# Side-chain replacements in a nanobody against a YlxR family protein

The target was a YlxR family protein from Actinomycetes, possibly a single domain of it. Its binding site combined one face of a helix with neighbouring strands and loops.

Target sequence: MSGRTHGGACPERMCVGCRERAAKSDLLRIVRIGDECVPDDRGTLPGRGAYVHPAVVCLDQAVRRRAFSRALRSEGPLDTAALRLRVQRAAEQDE

Starting nanobody (VHH): EVQVVESGGGLVQPGGSLRLSCAASGFTSSSSVDSFGWYRQAPGNQHERVAIIFNDGLTDYPDSVKGRFTISRDNAKNTGYLQMNSLKSEDTAVYYCAASDAYRITGYYWGQGTQVTVSS

A model of the two together, with the target as the first chain:
Amino acid sequence: MSGRTHGGACPERMCVGCRERAAKSDLLRIVRIGDECVPDDRGTLPGRGAYVHPAVVCLDQAVRRRAFSRALRSEGPLDTAALRLRVQRAAEQDE
Amino acid sequence: EVQVVESGGGLVQPGGSLRLSCAASGFTSSSSVDSFGWYRQAPGNQHERVAIIFNDGLTDYPDSVKGRFTISRDNAKNTGYLQMNSLKSEDTAVYYCAASDAYRITGYYWGQGTQVTVSS
């Protein structure tokens, strides 16, 4: 059994884009609605979730690797266009 | 608390028009919304996004409604609108508004839905 020290405020997840582990609070939870990837950081939507850094580079890596389709159990490609625009705009507003 | 309320649904004949409204309230950091999205679900089908508009006016539509539906917004009222023209029987569904926070990436806040029925 692992001895867990009190090192963090929340559990860790793997970013499906860069495949690095990070605190869950640093990642964006993504769920599937129909054929679309949508953010659900409040955890209010049912179903399987995938986690990704809220950065365009990680989103693009996840799309290129088809990581959302695998993680969200989709037979076909998922629409990430609106999600990408939201992440891109949020990064521009941090300045 | 954040609330999203749809209105404007109803019964209309094929070829007709309806205008849906989505009133957003309770956003604490400003009176503005980053994005309004409209989704629909007919019985037995998956949800489908039919429009999205961002706070700078950028829009996106799937091919199934492109040219027939127009999303717009009034930032002063924190309200989004969906103008639906040339309605077809396959547009019959419950339409849901999804609004997002302007200051950070959050999940959507969803309304309760408004029924649109296109029937002769």

Every structure here was predicted, and every binding outcome was inferred from those predictions rather than measured. Numbering runs sequentially along each chain, without an antibody scheme.

At the start, the binder's CDR2 lay against the target helix at L85, R86 and R89. CDR3 reached from that helix to target L28, V38, D41 and R42, while the framework met target I33, G34, E36 and D79. Each mutant was made from the best design so far.

## F54->R, D56->S, Y109->L

This mutant was predicted to bind far worse than the starting design. Binder F54 had rested against target L85, R86 and R89, D56 had formed a salt bridge with target R89, and Y109 had met target R42. The mutant could not be placed reliably, so its contacts were unknown. An arginine facing an arginine-bearing helix may have been repelled.

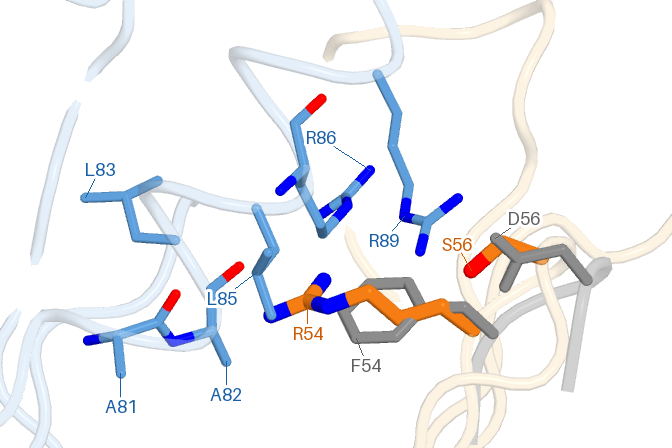
F54->R and D56->S overlaid on the earlier pose near target L85, R86 and R89, with old side chains gray, new ones orange and target residues blue. Throughout, dashed lines are the polar contacts of just the one model drawn; some don't hold up in repeat predictions, and the text doesn't count them.

## D56->Q, I105->V, Y109->E

With these replacements applied, predicted binding fell sharply, and no dependable pose emerged. Binder I105 had sat among the nonpolar target residues L28, V87 and A90. Valine, one carbon smaller, may have filled that patch less well, although the charge changes at binder positions 56 and 109 could also have mattered.

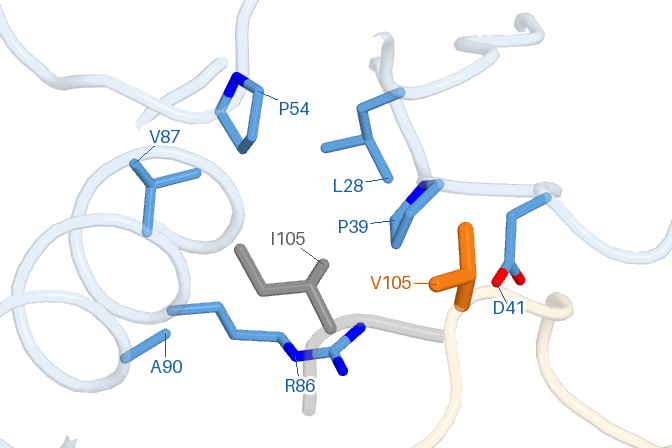
I105->V overlaid on the earlier pose, near target L28, V87 and A90.

## D56->W, R104->K, Y109->F

All told, this mutant was expected to bind much more weakly. It gave up the acid paired with target R89 and altered binder R104, which had grazed target R86, and Y109, beside target R42. Its placement was uncertain, and the old contacts did not single out a cause.

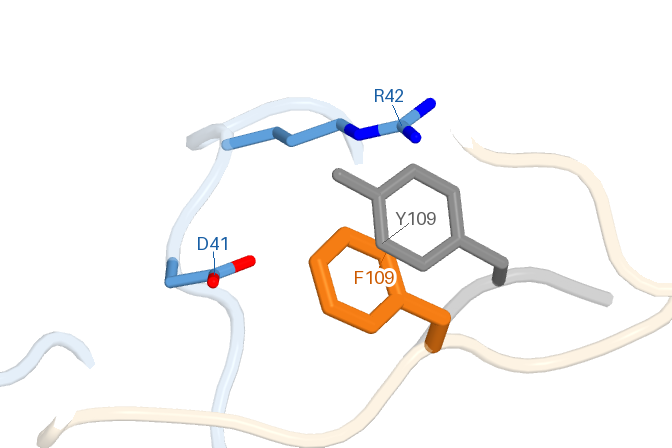
Y109->F beside target D41 and R42.

## D34->E, D101->E, Y109->F

These replacements seemed to help predicted binding greatly, and all were carried forward. Binder D34 had only brushed target R86, whereas E34 formed a salt bridge with target R89, plausibly because glutamate reaches one methylene further. Binder E101 stayed marginal at target R86, and F109 touched target R42 more lightly than tyrosine had.

Elsewhere, binder F54 exchanged target R86 for A82, and binder Y103 gained target Q93. Binder L58 and Y108 lost their packing against target L85 and R86, respectively. The new salt bridge offered an explanation, but no replacement was tested alone.

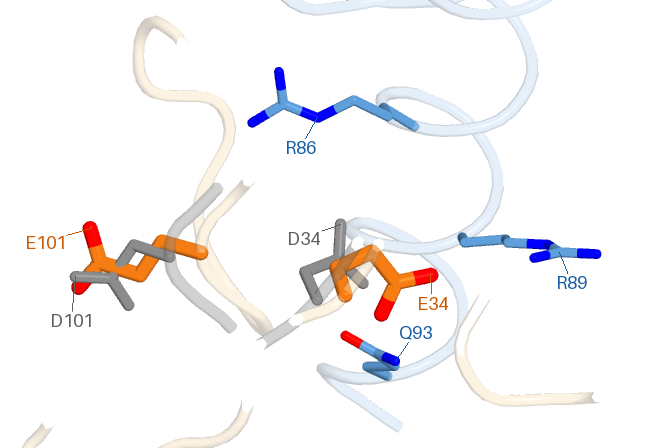
D34->E and D101->E with target R86, R89 and Q93.

## L58->W, Y103->N, T106->W

With these changes, modelled binding was much reduced from the best design so far, and the pose was unreliable. Asparagine removed the ring that had met target Q93. Binder T106 had fitted against target D41 and made a backbone hydrogen bond to target R86. Tryptophan may have been too bulky there, or at position 58 beside the target helix.

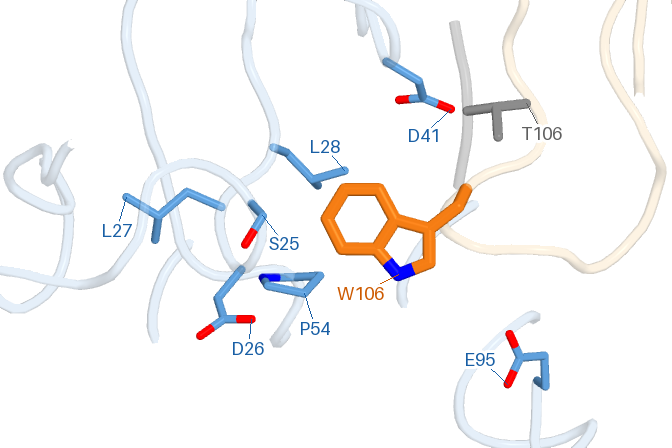
T106->W with target residues including L28, D41 and P54.

## D56->L, S100->I, R104->L

Overall, this mutant was predicted to bind far more weakly, with no clear placement. Binder D56 had paired with target R89, while S100 had touched target R86 and R104 had made a backbone hydrogen bond to it. Aliphatic side chains at all three positions may have suited these charged surroundings poorly.

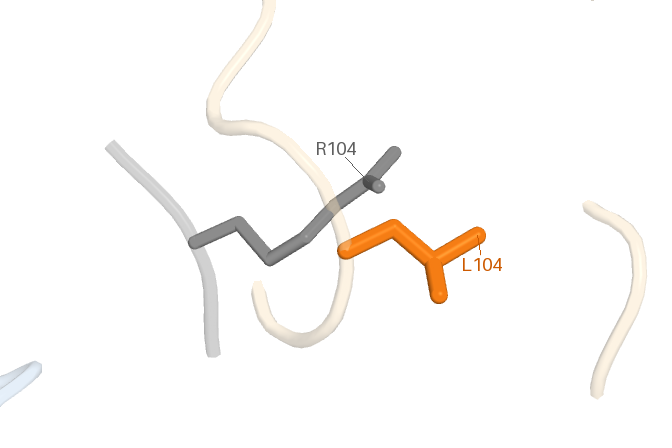
R104->L overlaid on the earlier pose, with no target residue close enough to draw.

## D56->Y, I105->Y, Y108->D

This combination appeared to hurt computed binding badly and left the pose unresolved. Binder I105 had nestled among target L28, P39, R86, V87 and A90, where a larger, hydroxyl-bearing ring might not fit. Aspartate at 108 also put a charge where a ring had covered target V38, and Y56 could not keep the salt bridge to target R89.

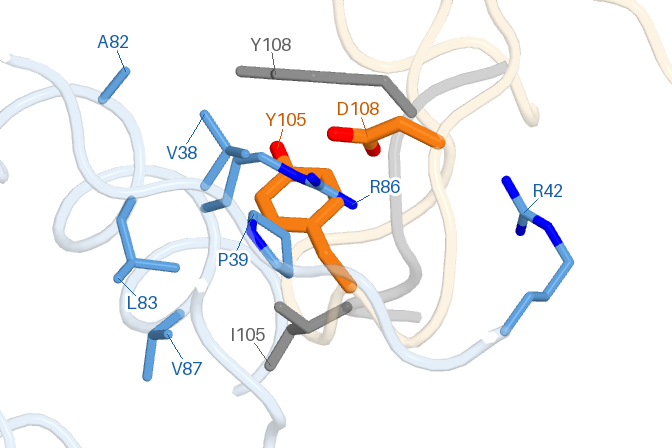
I105->Y and Y108->D overlaid on the earlier pose, near target V38, P39, R86 and V87.

## E34->Q, T106->E, G107->F

Once these replacements were made, expected binding dropped steeply, and no trustworthy complex was found. Glutamine neutralized the binder's E34, a partner of target R89. Binder T106 and G107 had both engaged target D41, so glutamate may have repelled that acid while phenylalanine crowded the glycine's backbone hydrogen bond.

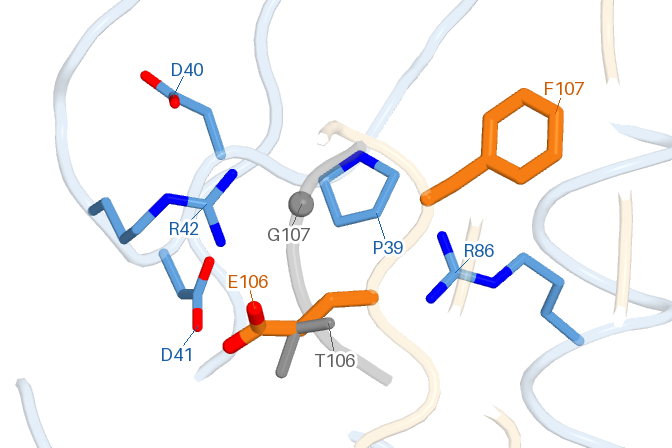
T106->E and G107->F overlaid on the earlier pose, near target D40, D41, R42 and R86.

## D56->W, L58->V, D60->Y

All told, this mutant was predicted to bind far more strongly, and it became the best design so far. Binder D60 had made no steady contact, but Y60 lay against target A81 and L85. W56 traded a salt bridge for packing against target R89, a common arrangement between aromatic rings and arginine. V58 only skimmed target L85.

Meanwhile, binder E34 moved its salt bridge from target R89 to R86, and F54 shifted its packing the same way. Broader coverage of the helix probably helped. Since D56->W had also appeared in a much poorer mutant, it was evidently no guarantee of improvement.

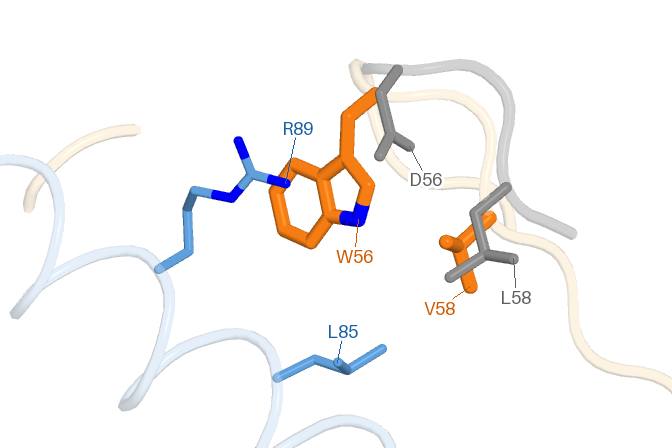
D56->W and L58->V beside target L85 and R89.

## S100->Y, Y103->H, R104->S

These changes seemed very damaging to modelled binding, and the new contacts could not be established. Binder S100 had sat at the edge of target R86, perhaps with too little room for tyrosine. The other replacements may have disturbed Y103's packing against target Q93 and R104's backbone hydrogen bond to target R86.

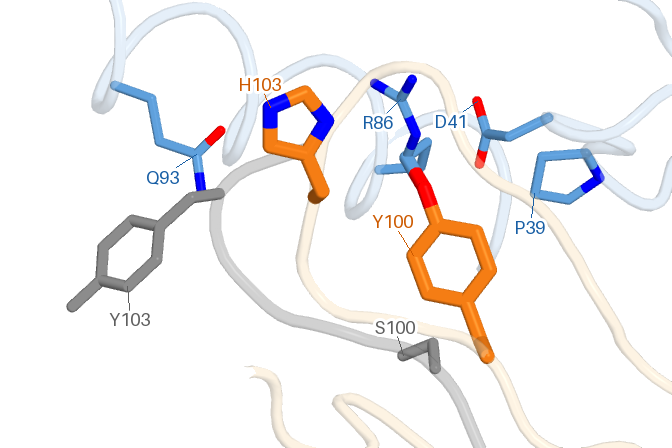
S100->Y and Y103->H with target P39, D41, R86 and Q93.

## E101->A, Y103->I, T106->A

With this set applied, predicted binding was greatly reduced and the pose became doubtful. Binder E101 had lain near target R86, Y103 against target Q93, and T106 against target D41. Each became smaller and nonpolar, which may have loosened CDR3's fit to these polar neighbours.

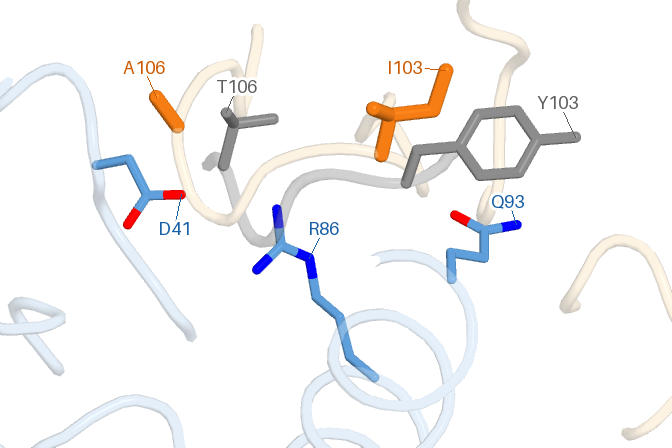
T106->A and Y103->I with target D41, R86 and Q93.

## W56->D, Y60->D, I105->G

Taken as a whole, this mutant was computed to bind far more weakly and had no settled placement. Restoring the aspartates removed the rings covering target R89, A81 and L85. Glycine at binder position 105 probably also left the patch around target L28 and V87 unfilled and made CDR3 more flexible.

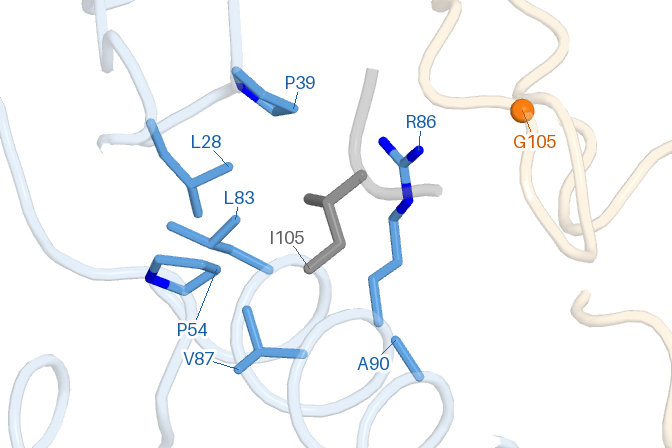
I105->G overlaid on the earlier pose, near target L28, P39, V87 and A90.

## Y60->F, S100->D, I105->F

These replacements appeared to hurt predicted binding severely. Binder F60 kept target A81 and L85 and added A82, and D100 formed a salt bridge with target R86. F105 retained isoleucine's neighbours and gained a backbone-to-backbone hydrogen bond with target D41.

However, binder T106 left target D41 and R86 for R42, and G107 lost its backbone hydrogen bond to target D41. The larger ring at 105 may have displaced the loop. Attractive new contacts therefore had to be weighed against those lost next door.

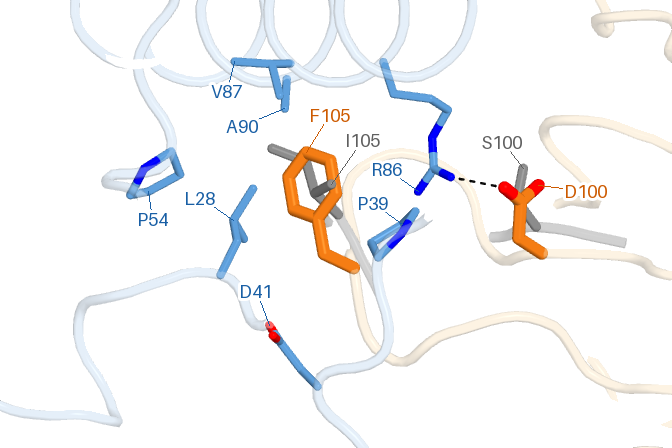
I105->F and S100->D with target residues including L28, D41, R86 and V87.

## V58->L, Y60->F, R104->E

With these in place, expected binding was much lower, and no reliable pose remained. The changes beside target L85 were chemically mild. Reversing the charge at binder position 104, which had made a backbone hydrogen bond to target R86, was more drastic, but the contacts did not explain the loss.

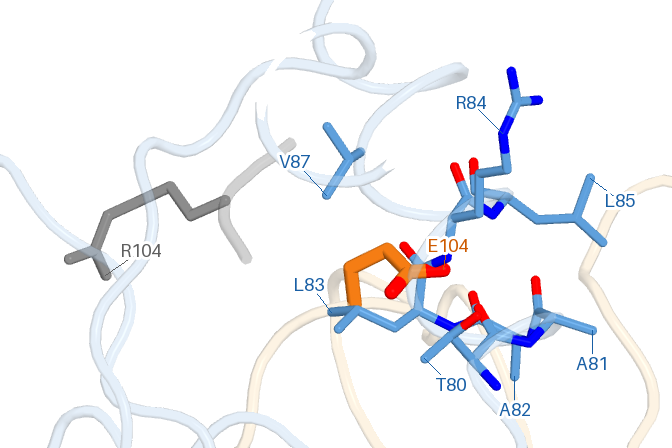
R104->E overlaid on the earlier pose, with target residues including A81, R84 and L85.

## Y60->E, G107->K, F109->Y

In sum, this mutant was modelled as a far weaker binder of uncertain orientation. Glutamate was a poor chemical match for nonpolar target A81 and L85. Lysine might have attracted target D41, yet any side chain at binder position 107 could have hindered glycine's backbone bond to it. Y109 restored a hydroxyl near target R42.

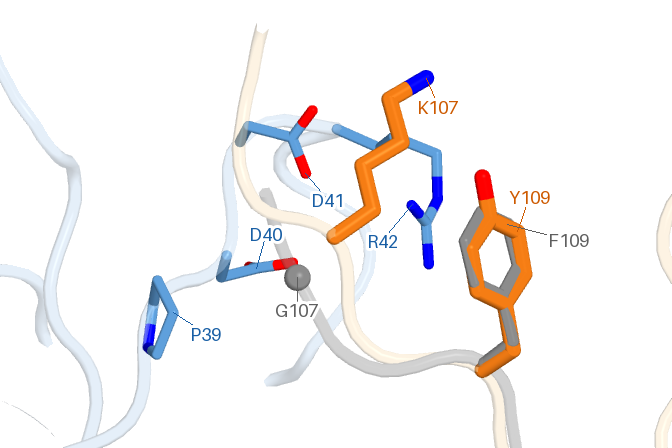
G107->K and F109->Y overlaid on the earlier pose, near target D40, D41 and R42.

## E34->D, W56->D, G107->P

This set seemed to weaken computed binding greatly, leaving no credible pose. It shortened the acid paired with target R86 and removed the ring against target R89. Proline lacks a backbone NH and restricts the chain, so it probably could not reproduce binder G107's hydrogen bond to target D41.

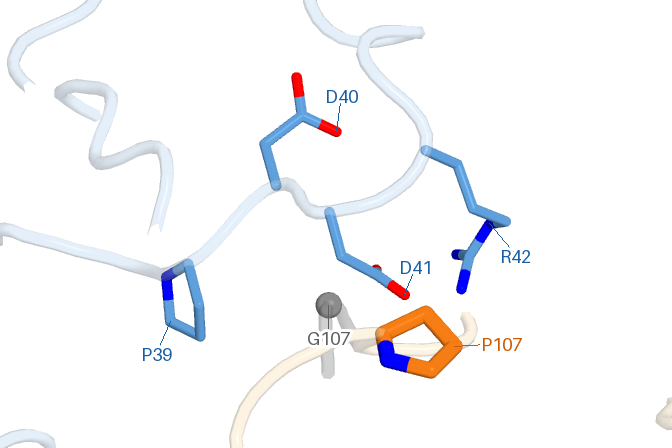
G107->P overlaid on the earlier pose, near target P39, D40, D41 and R42.

## I52->V, E101->K, G107->K

With these replacements applied, predicted binding fell a long way, and the complex was poorly defined. Binder I52 had made only glancing contact with target A82. Lysine at 101 may have repelled target R86, while lysine at 107 again replaced the glycine bonded to target D41.

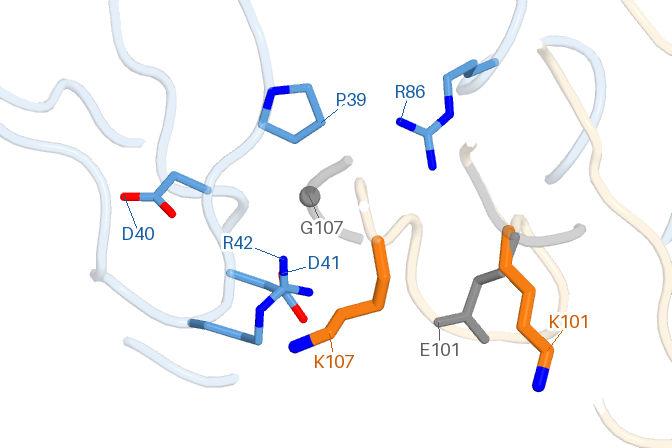
G107->K and E101->K overlaid on the earlier pose, near target D41, R42 and R86.

## The best design and what the target favored

The best design overall carried D34->E, D56->W, L58->V, D60->Y, D101->E and Y109->F. It was predicted to bind far better than the start, with a confidently modelled interface.

Final sequence: EVQVVESGGGLVQPGGSLRLSCAASGFTSSSSVESFGWYRQAPGNQHERVAIIFNWGVTYYPDSVKGRFTISRDNAKNTGYLQMNSLKSEDTAVYYCAASEAYRITGYFWGQGTQVTVSS

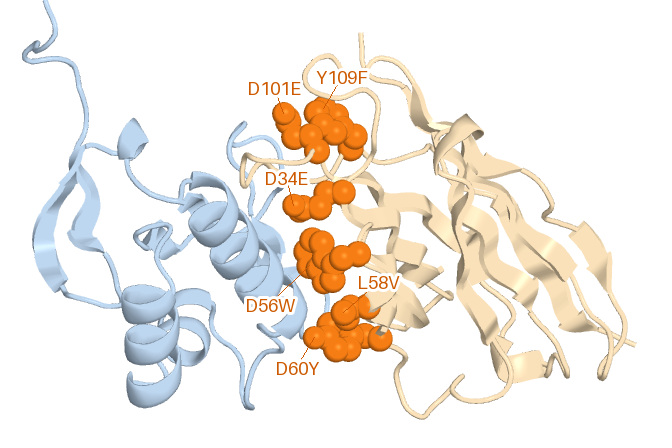
The final complex, with the target pale blue, the binder pale orange and side chains that differ from the start as orange spheres.

Along the target helix, the predictions favored aromatic binder residues: F54 against A82, L85 and R86, W56 against R89, and Y60 against A81 and L85. They also favored a long acidic side chain at binder position 34 to pair with a helix arginine.

In CDR3, they favored isoleucine at 105 for the patch around target L28 and V87, followed by compact T106 and G107 with backbone hydrogen bonds to target R86 and D41. Binder R104 also bonded to target R86, and rings at 103, 108 and 109 met target Q93, V38 and R42. The framework was never varied, but its Y39 and R49 engaged target E36, and its H47 and W110 covered target I33.

The predictions disfavored mutants that resized binder I105, replaced R104, T106 or G107, enlarged S100, or put an acid back at position 60. Because replacements always came in groups, each of these preferences remained an inference.